# Editing a minibinder against a SET domain-containing protein

The target was a SET domain-containing protein from Pseudomonadota.

Target sequence: MLMVKTRLGVSAIAGIGLFADQDIPKGTETWRFMRHFDRLLTEREIDSLPEPARSSILDHTYLDAASGLFVLCADNARFMNHADEPNTAGVHEKGAIEGYDIAIRDIRAGEEMTCDYRTFDAHVGVKLGGK

Starting binder: MELKITIEEDLEKGTKYVKIQVAENLSIELYFAFEDGLLTYVKQILKDGDLEYEEDAEVEASSEDTFNKVFKAHQDFALVLLMEYEAEEKANQ

This is the structural model for those sequences.
């Protein structure tokens, strides 16, 4: 669940992106996993979806390696794009699905919010074409 | 698996209402408005007649393409909810 004011917009990175709608100081909690709000999916469940929905859901989920579950954000956090030099990063206990994101630098209102999918998504190699 | 989708447009006001019926007692409702180059919407998830979740959103650079992308994202999310509902129903048989 997003913990800061955001808006959507056309991304220079890909499709629709998530943008800060406030100034966000470094260290602010920007997003938190919310049990029973965010969706937890097995690979089999995703594979049961028809195309093009299956491919879209894979692109907008992350694979939690410890649980083997795909996480789909239930709010606009699902629109957060990948960047190699992101402005947010995840914080969570080893082997726990619960976690949150923080701003790793000051983010001004109007900046696109980004994360490094390689730090939390066990399926990132498929998504980024670096498999 | 299929969703029931209702779209009601008011071209004079520049608004769209979208209802995505997942199950008899589970729906997503989207109230879109096109204003001053913005696409704004209210998203509601209704379960068992109750408002479970509400979110206000704005998309800069309003266009038919940005609307279609937002709508597609909610349609795909609704398919996940339908899949979960059907799996739960089957497990209870």
């Amino acid at each position: 669940m997003l913990m800061v004011k955001t808006r959507l917009g056309v991304s220079a990175i890909a499709g629709i992106g998530l943008f800060a709608d406030q100034d966000i100081p470094k260290g602010t909690e920007t997003w938190r996993f919310m049990r029973h709000f965010d969706r937890l999916l097995t690979e089999r469940e995703i594979d049961s979806l028809p195309e093009p929905a299956r491919s879209s859901i894979l692109d907008h989920t992350y694979l939690d390696a410890a649980s083997g579950l795909f996480v789909l954000c239930a709010d606009n956090a699902r629109f957060m794009n990948h960047a190699d030099e992101p402005n947010t990063a995840g914080v969570h206990e080893k082997g726990a699905i619960e976690g949150y994101d923080i701003a790793i630098r000051d983010i001004r209102a109007g900046e696109e919010m980004t994360c490094d999918y390689r730090t939390f998504d066990a399926h990132v190699g498929v998504k980024l074409g670096g498999k | 698996m299929e969703l029931k989708i209702t779209i009601e447009e008011d071209l004079e006001k520049g608004t769209k209402y979208v209802k995505i019926q997942v199950a008899e007692n589970l729906s997503i409702e989207l109230y879109f408005a096109f204003e001053d180059g913005l696409l704004t919407y209210v998203k509601q998830i209704l379960k068992d007649g109750d408002l479970e979740y509400e979110e206000d959103a704005e998309v800069e650079a309003s266009s038919e393409d940005t609307f279609n992308k937002v709508f597609k994202a909610h349609q795909d999310f609704a398919l996940v909810l339908l899949m979960e509902y059907e799996a739960e129903e089957k497990a209870n048989q």

All structures and changes in binding were computed predictions, not measurements.

## Thr66Asp

With Thr66Asp, the binder's predicted hold on the target loosened. Thr66, in the binder's helix, had only grazed target Val10 and Ile16, whereas the aspartate packed against Ile16. Burying a charge against a hydrophobic side chain is costly, which may explain the loss. Binder Lys43 also came near the like-charged target Arg78. The starting design remained the current lead.

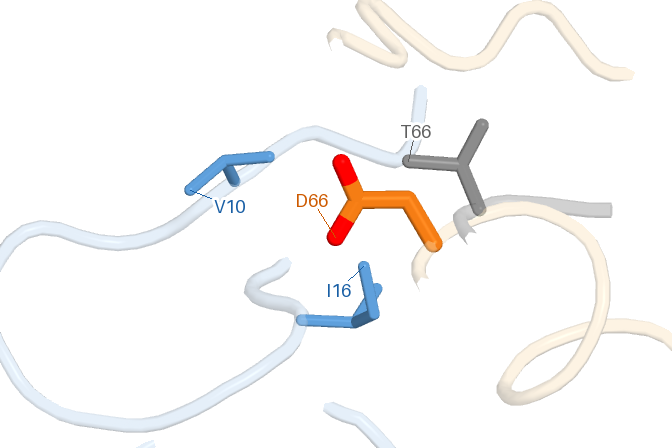
Thr66Asp, with the old side chain in gray, the new one in orange, and target Val10 and Ile16 in blue. Throughout, dashed lines are the polar contacts of just the one model drawn; the discussion ignores those that don't recur across predictions.

## Ala61Pro

For the Ala61Pro variant, the computed result was a gain in binding over the current lead. Ala61, in a binder loop, had made no consistent contact, and proline only brushed target Val10. However, neighboring binder Glu60 gained a backbone hydrogen bond with that valine, and binder Leu38 came to rest against target Arg7. Proline restricts the backbone and may have held the loop in a shape suited to pairing with the target strand. This variant became the current lead.

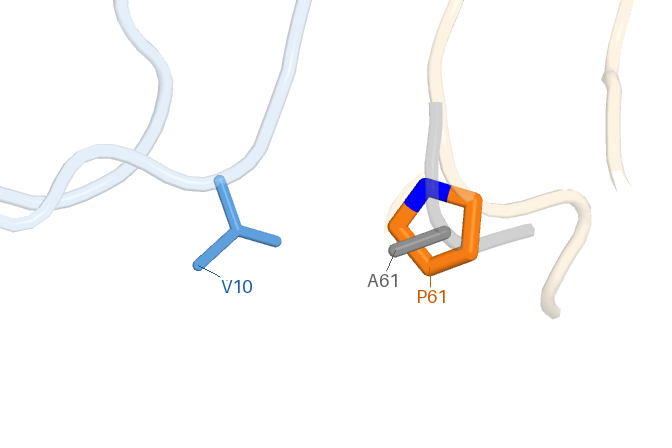
Ala61Pro beside target Val10.

## Leu51Phe

In the prediction, Leu51Phe rendered the binder less sticky toward the target. Neither side chain at this site in the binder's fifth strand made steady contact with the target. Binder Glu60 gained a salt bridge to target Arg7, so the contacts did not explain the loss. The edit was dropped.

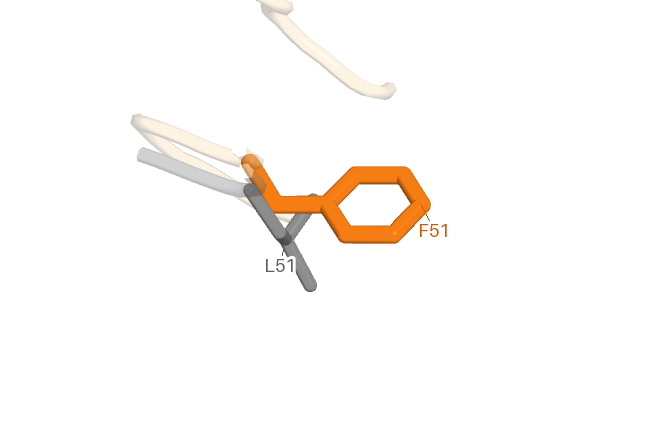
Leu51Phe, with no target residue near enough to draw.

## Glu55Asn

The binder was changed by Glu55Asn, and modelled binding was impaired. Glu55, in the binder's fifth strand, had lain near the like-charged target Asp75. Asparagine removed that apparent repulsion but formed no lasting contact of its own. The cause of the loss was unclear, and glutamate was retained.

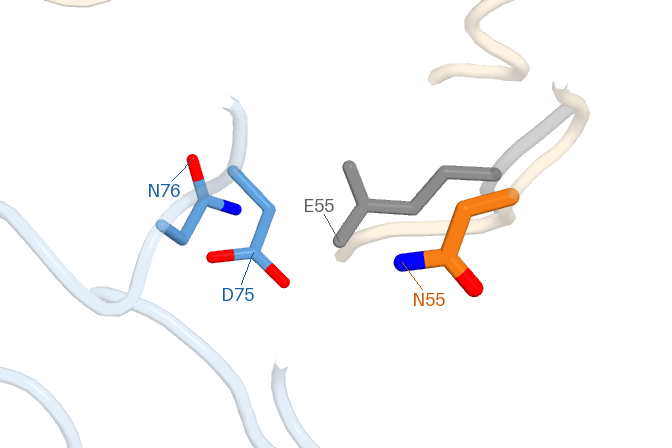
Glu55Asn with target Asp75 and Asn76.

## Glu60Asp

When Glu60Asp was made, binding was predicted to be comparable to that of the current lead. This binder loop residue kept its backbone hydrogen bonds with target Leu8 and Val10. Aspartate added a salt bridge to target Arg7, while binder Leu38 lost its contact with that arginine. The preserved backbone pairing probably mattered more than side-chain length. The edit was not carried forward.

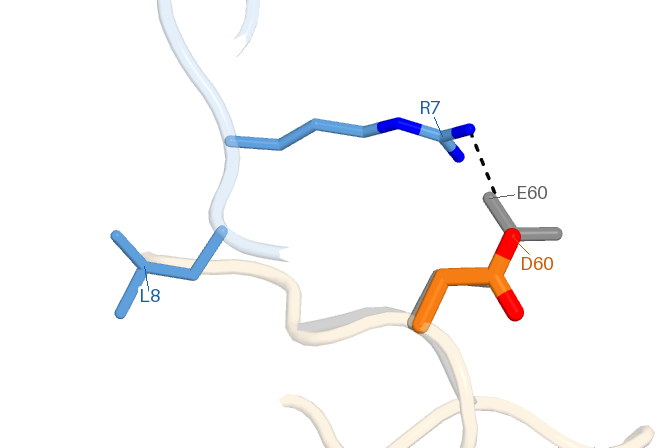
Glu60Asp with target Arg7 and Leu8.

## Leu38Glu

With Leu38Glu, the binder's modelled grip weakened. Leu38, in its fourth strand, had packed against target Arg7, and glutamate replaced that packing with a salt bridge. Charged groups must shed water to pair, so the bridge may have been worth less than the nonpolar contact. Leucine was kept.

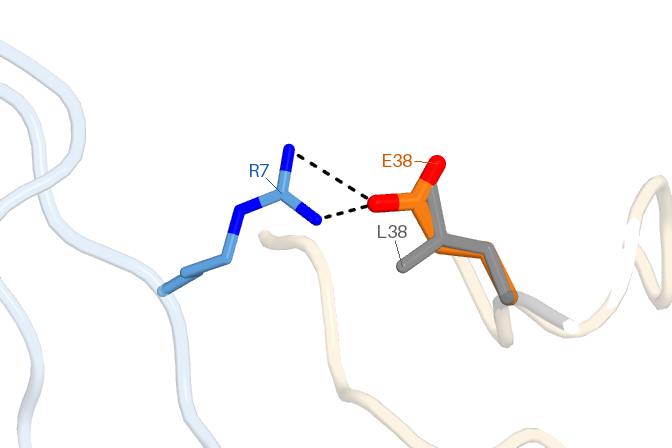
Leu38Glu next to target Arg7.

## Val80Ile

The Val80Ile variant showed a loss in predicted binding relative to the current lead. Val80, in the binder's helix, had nestled among target Arg39, Leu41, Ile57 and Leu72. Isoleucine reached target Leu49 but gave up Leu72, and binder Met83 lost its own contact with Leu49. This largely hydrophobic site seemed to fit valine closely enough that an extra carbon disturbed the packing. The edit was discarded.

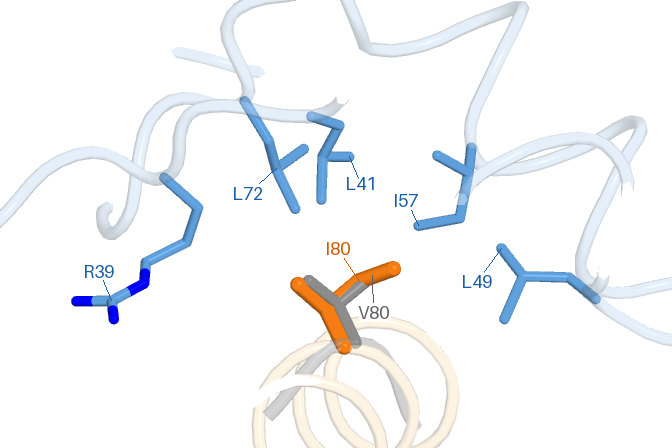
Val80Ile among target Arg39, Leu41, Leu49, Ile57 and Leu72.

## Asp76Tyr

Asp76Tyr left the binder less adherent to the target in the model. From the binder's helix, Asp76 had hydrogen-bonded to target Ser56 and packed against Ala53 and Ile57. Tyrosine spread over these residues and target Pro52 but lost the hydrogen bond. The bond from the backbone of binder Ala73 to target Arg78 also disappeared. Broader packing apparently could not replace these polar contacts, and aspartate stayed.

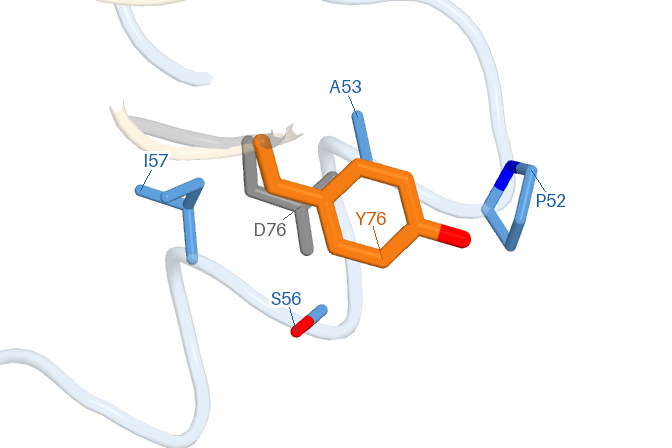
Asp76Tyr with target Pro52, Ala53, Ser56 and Ile57.

## Phe77Ile

The binder received Phe77Ile, and a large impairment in computed binding followed. The ring of Phe77, in the binder's helix, had lain against target Arg39, Leu72 and Ala74, whereas isoleucine reached only Ala74. Binder Val80 and Met83 also lost contact with target Ile57 and Leu49, respectively. A new salt bridge from binder Asp76 to target Arg78 did not compensate, suggesting that the ring anchored the helix. The current lead was unchanged.

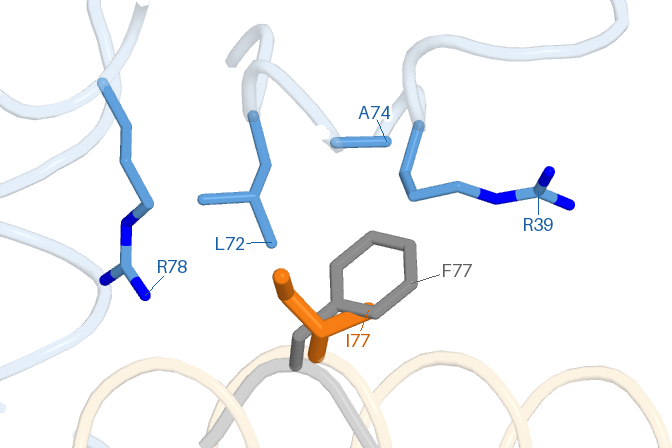
Phe77Ile with target Arg39, Leu72, Ala74 and Arg78.

## Ile45Thr

Once Ile45Thr was made, binding was expected to be better. Neither residue at this site in the binder's fourth strand touched the target consistently, but the surrounding contacts shifted. Binder Gln44 replaced Lys43 in hydrogen-bonding to the backbone of target Ala74. Binder Leu46 and Glu55 settled against target Phe37 and Asp75, respectively, while binder Leu38 lost its packing with target Arg7 and binder Tyr41 its hydrogen bond to target Asn76.

The benefit was therefore probably indirect, arising from how the binder's sheet sat against the target. This variant, which also carried Ala61Pro, became the current lead.

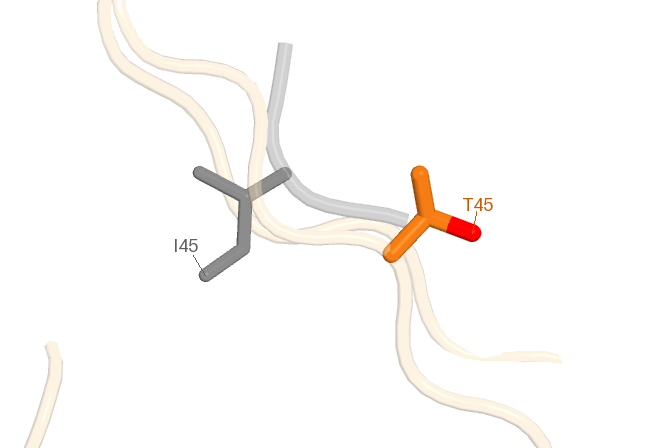
Ile45Thr, with no target residue close enough to appear.

## Val59Ile

With Val59Ile, the computed hold on the target slackened. Both side chains packed against target Leu8 from the binder's loop. Elsewhere, binder Leu46 lost target Phe37, while binder Tyr53 gained contact with target Asp75. The added bulk may have nudged the sheet, although the local contacts offered no clear explanation. Valine was retained.

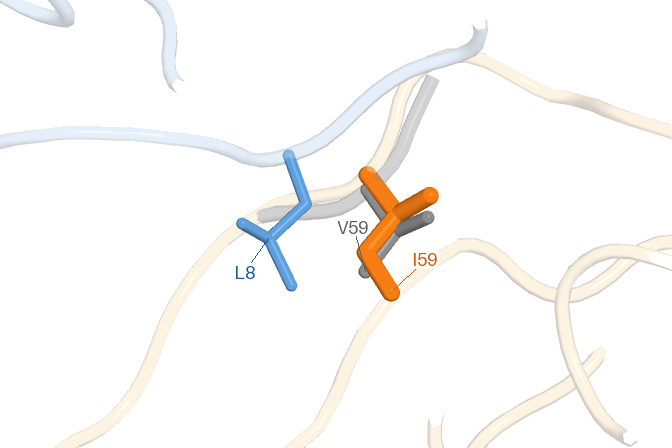
Val59Ile beside target Leu8.

## Asp76Ile

For the Asp76Ile variant, the predicted result was a loss of binding relative to the current lead. Isoleucine lay against target Ser56, Ile57 and His60, but lacked the aspartate's contact with Ala53 and its hydrogen bond to Ser56. Tyrosine had forfeited the same bond, strengthening the inference that this helix position needed a short polar side chain. The edit was dropped.

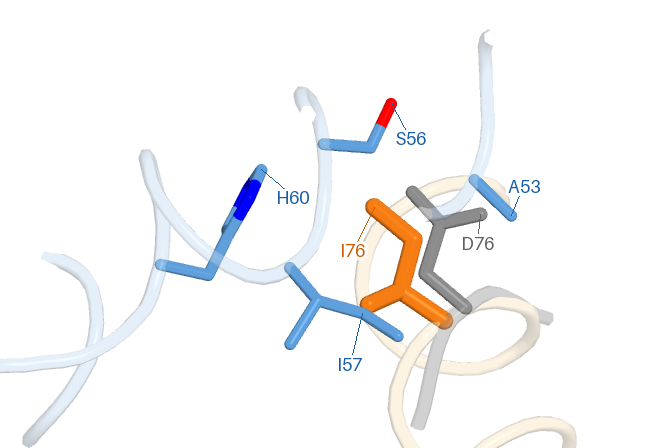
Asp76Ile with target Ala53, Ser56, Ile57 and His60.

## Glu58Asp

As modelled, Glu58Asp rendered the binder no more or less sticky. Both residues, in the binder's fifth strand, packed against target Arg7 and formed a backbone hydrogen bond with target Leu8. Aspartate also lay near the like-charged target Asp21, at no evident net cost. The current lead stood.

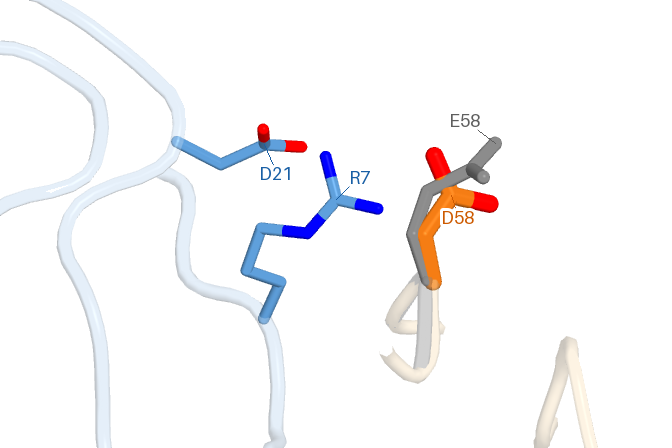
Glu58Asp with target Arg7 and Asp21.

## Tyr53Trp

The binder was changed by Tyr53Trp, and predicted binding fell sharply. Like tyrosine, tryptophan contacted target Met1 and Phe37 from the binder's fifth strand. However, binder Leu46 lost its contact with Phe37, and binder Gln44 lost its hydrogen bond to target Ala74. The larger ring may have displaced the neighboring strand, at a cost that new polar contacts at binder Glu58 and Glu60 did not offset. Tyrosine was kept.

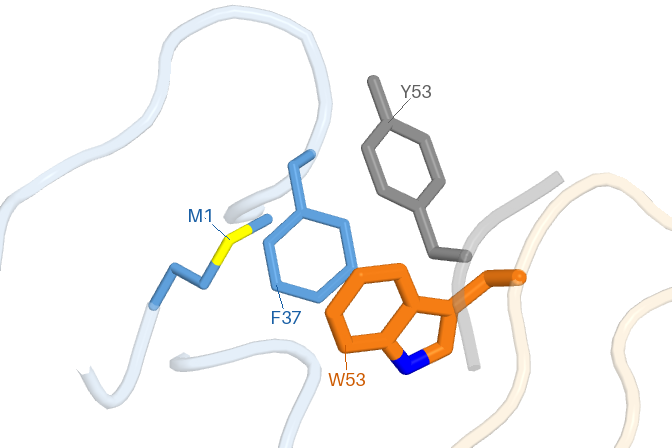
Tyr53Trp with target Met1 and Phe37.

## Phe77Ile in the Ile45Thr + Ala61Pro background

When Phe77Ile was made in the current lead, which now contained Thr45, binding was expected to be poorer. Isoleucine again kept target Ala74 but lost Arg39 and Leu72. Among other shifts, binder Glu55 lost its hydrogen bond to target Asn76, and binder Val70 replaced Ala73 against target Phe79. The penalty was less severe than before, but its recurrence supported an anchoring role for the ring. The edit was again discarded.

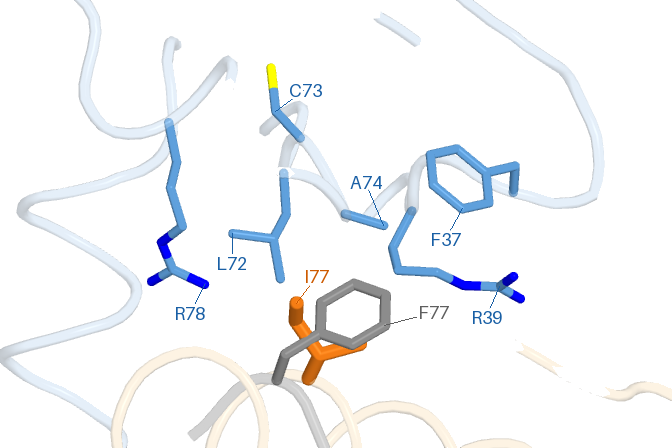
Phe77Ile with target Phe37, Arg39, Leu72, Cys73, Ala74 and Arg78.

## Gln44Ser

With Gln44Ser, the binder's predicted hold was essentially unchanged. Gln44, in its fourth strand, had hydrogen-bonded to the backbone of target Ala74, whereas serine made no stable contact. That bond thus seemed dispensable, and was unlikely by itself to explain either the gain with Ile45Thr or the loss with Tyr53Trp. The edit was not adopted.

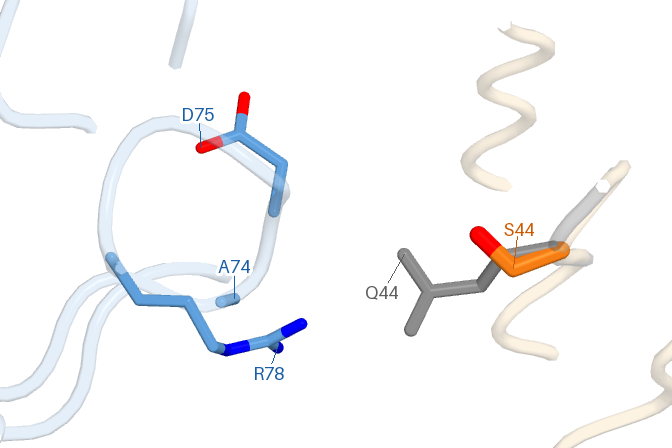
Gln44Ser with target Ala74, Asp75 and Arg78.

## Leu79Glu

The Leu79Glu variant showed parity with the current lead in computed binding. Leu79, in the binder's helix, had only skimmed target Leu49 and Ala53, and glutamate packed against Ala53. Binder Leu51 also gained contacts with target His36 and Phe37, without net benefit. Position 79 probably lay at the rim of the interface, where a charge could remain hydrated. Leucine stayed.

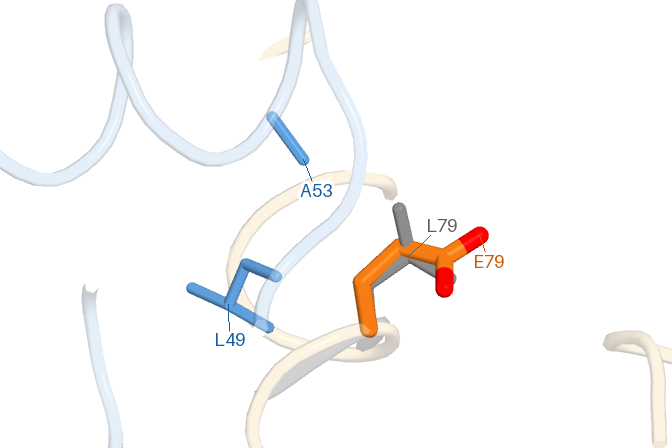
Leu79Glu near target Leu49 and Ala53.

## Glu84Tyr

Glu84Tyr made the binder less sticky in the prediction. Glu84, in the binder's helix, had formed a salt bridge with target Arg39. Tyrosine instead packed against target Arg39, Leu41 and Glu45 and hydrogen-bonded to the backbone of Leu40. Binder Asp48 took up a salt bridge with the arginine, while binder Met83 lost target Leu49. The original charge pair and helix packing were apparently worth more than their replacements, and the edit was dropped.

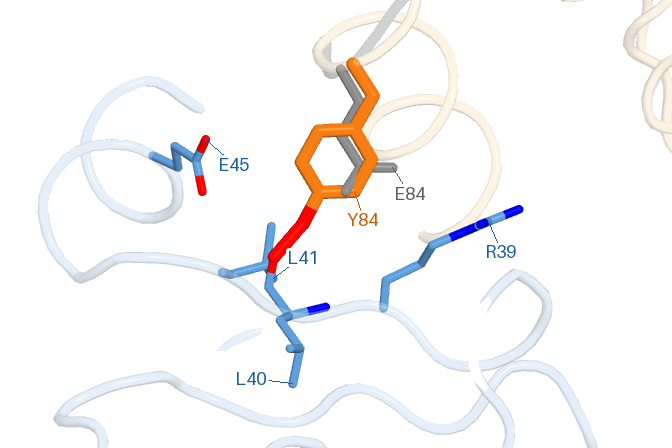
Glu84Tyr with target Arg39, Leu40, Leu41 and Glu45.

## Glu58Trp

When Glu58Trp was made, binding was predicted to be comparable. Tryptophan gave up the glutamate's packing against target Arg7 but kept the backbone hydrogen bond with target Leu8. Together with Glu58Asp, this suggested that the strand position contributed mainly through its backbone. The edit was not carried forward.

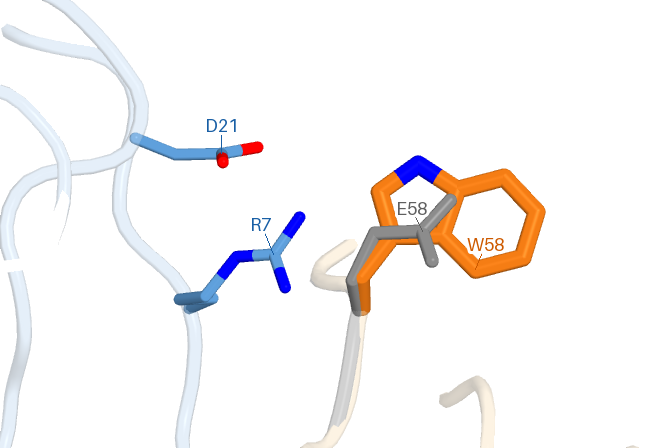
Glu58Trp with target Arg7 and Asp21.

## Ile45Thr + Ala61Pro

The best design overall was Ile45Thr + Ala61Pro. It was predicted to bind far better than the starting design, and its interface was modelled with confidence.

Final binder: MELKITIEEDLEKGTKYVKIQVAENLSIELYFAFEDGLLTYVKQTLKDGDLEYEEDAEVEPSSEDTFNKVFKAHQDFALVLLMEYEAEEKANQ

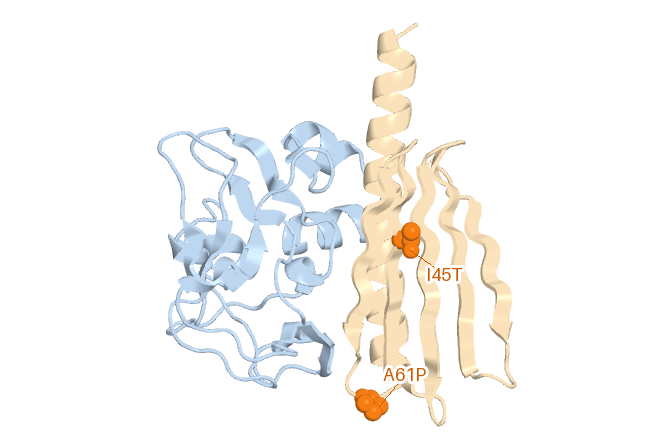
The final complex, with the target in pale blue, the binder in pale orange, and the side chains of Ile45Thr + Ala61Pro as orange spheres.

## What the predictions favored for this target

The predictions favored a closely fitted binder helix. It carried an aromatic Phe77 against target Arg39, Leu72 and Ala74, a compact Val80 among target Leu41, Ile57 and Leu72, and a nonpolar Met83 against target Leu49. Acidic residues flanked this core, with binder Asp76 hydrogen-bonded to target Ser56 and binder Glu84 paired with target Arg39.

Outside the helix, binder positions 58 and 60 paired through their backbones with target Leu8 and tolerated the substitutions tried, while position 59 favored valine over isoleucine. Binder Leu46 and Tyr53 covered target Phe37, and binder Glu55 hydrogen-bonded to target Asn76. Proline at binder position 61 and threonine at 45 were favored despite little or no direct contact, probably because they positioned their neighbors.

The binder changes to avoid, according to the predictions, were removing the ring at 77, adding bulk at 53, 59 or 80, trading the acids at 76 or 84 for larger or more hydrophobic side chains, and introducing an acid at 38 or 66.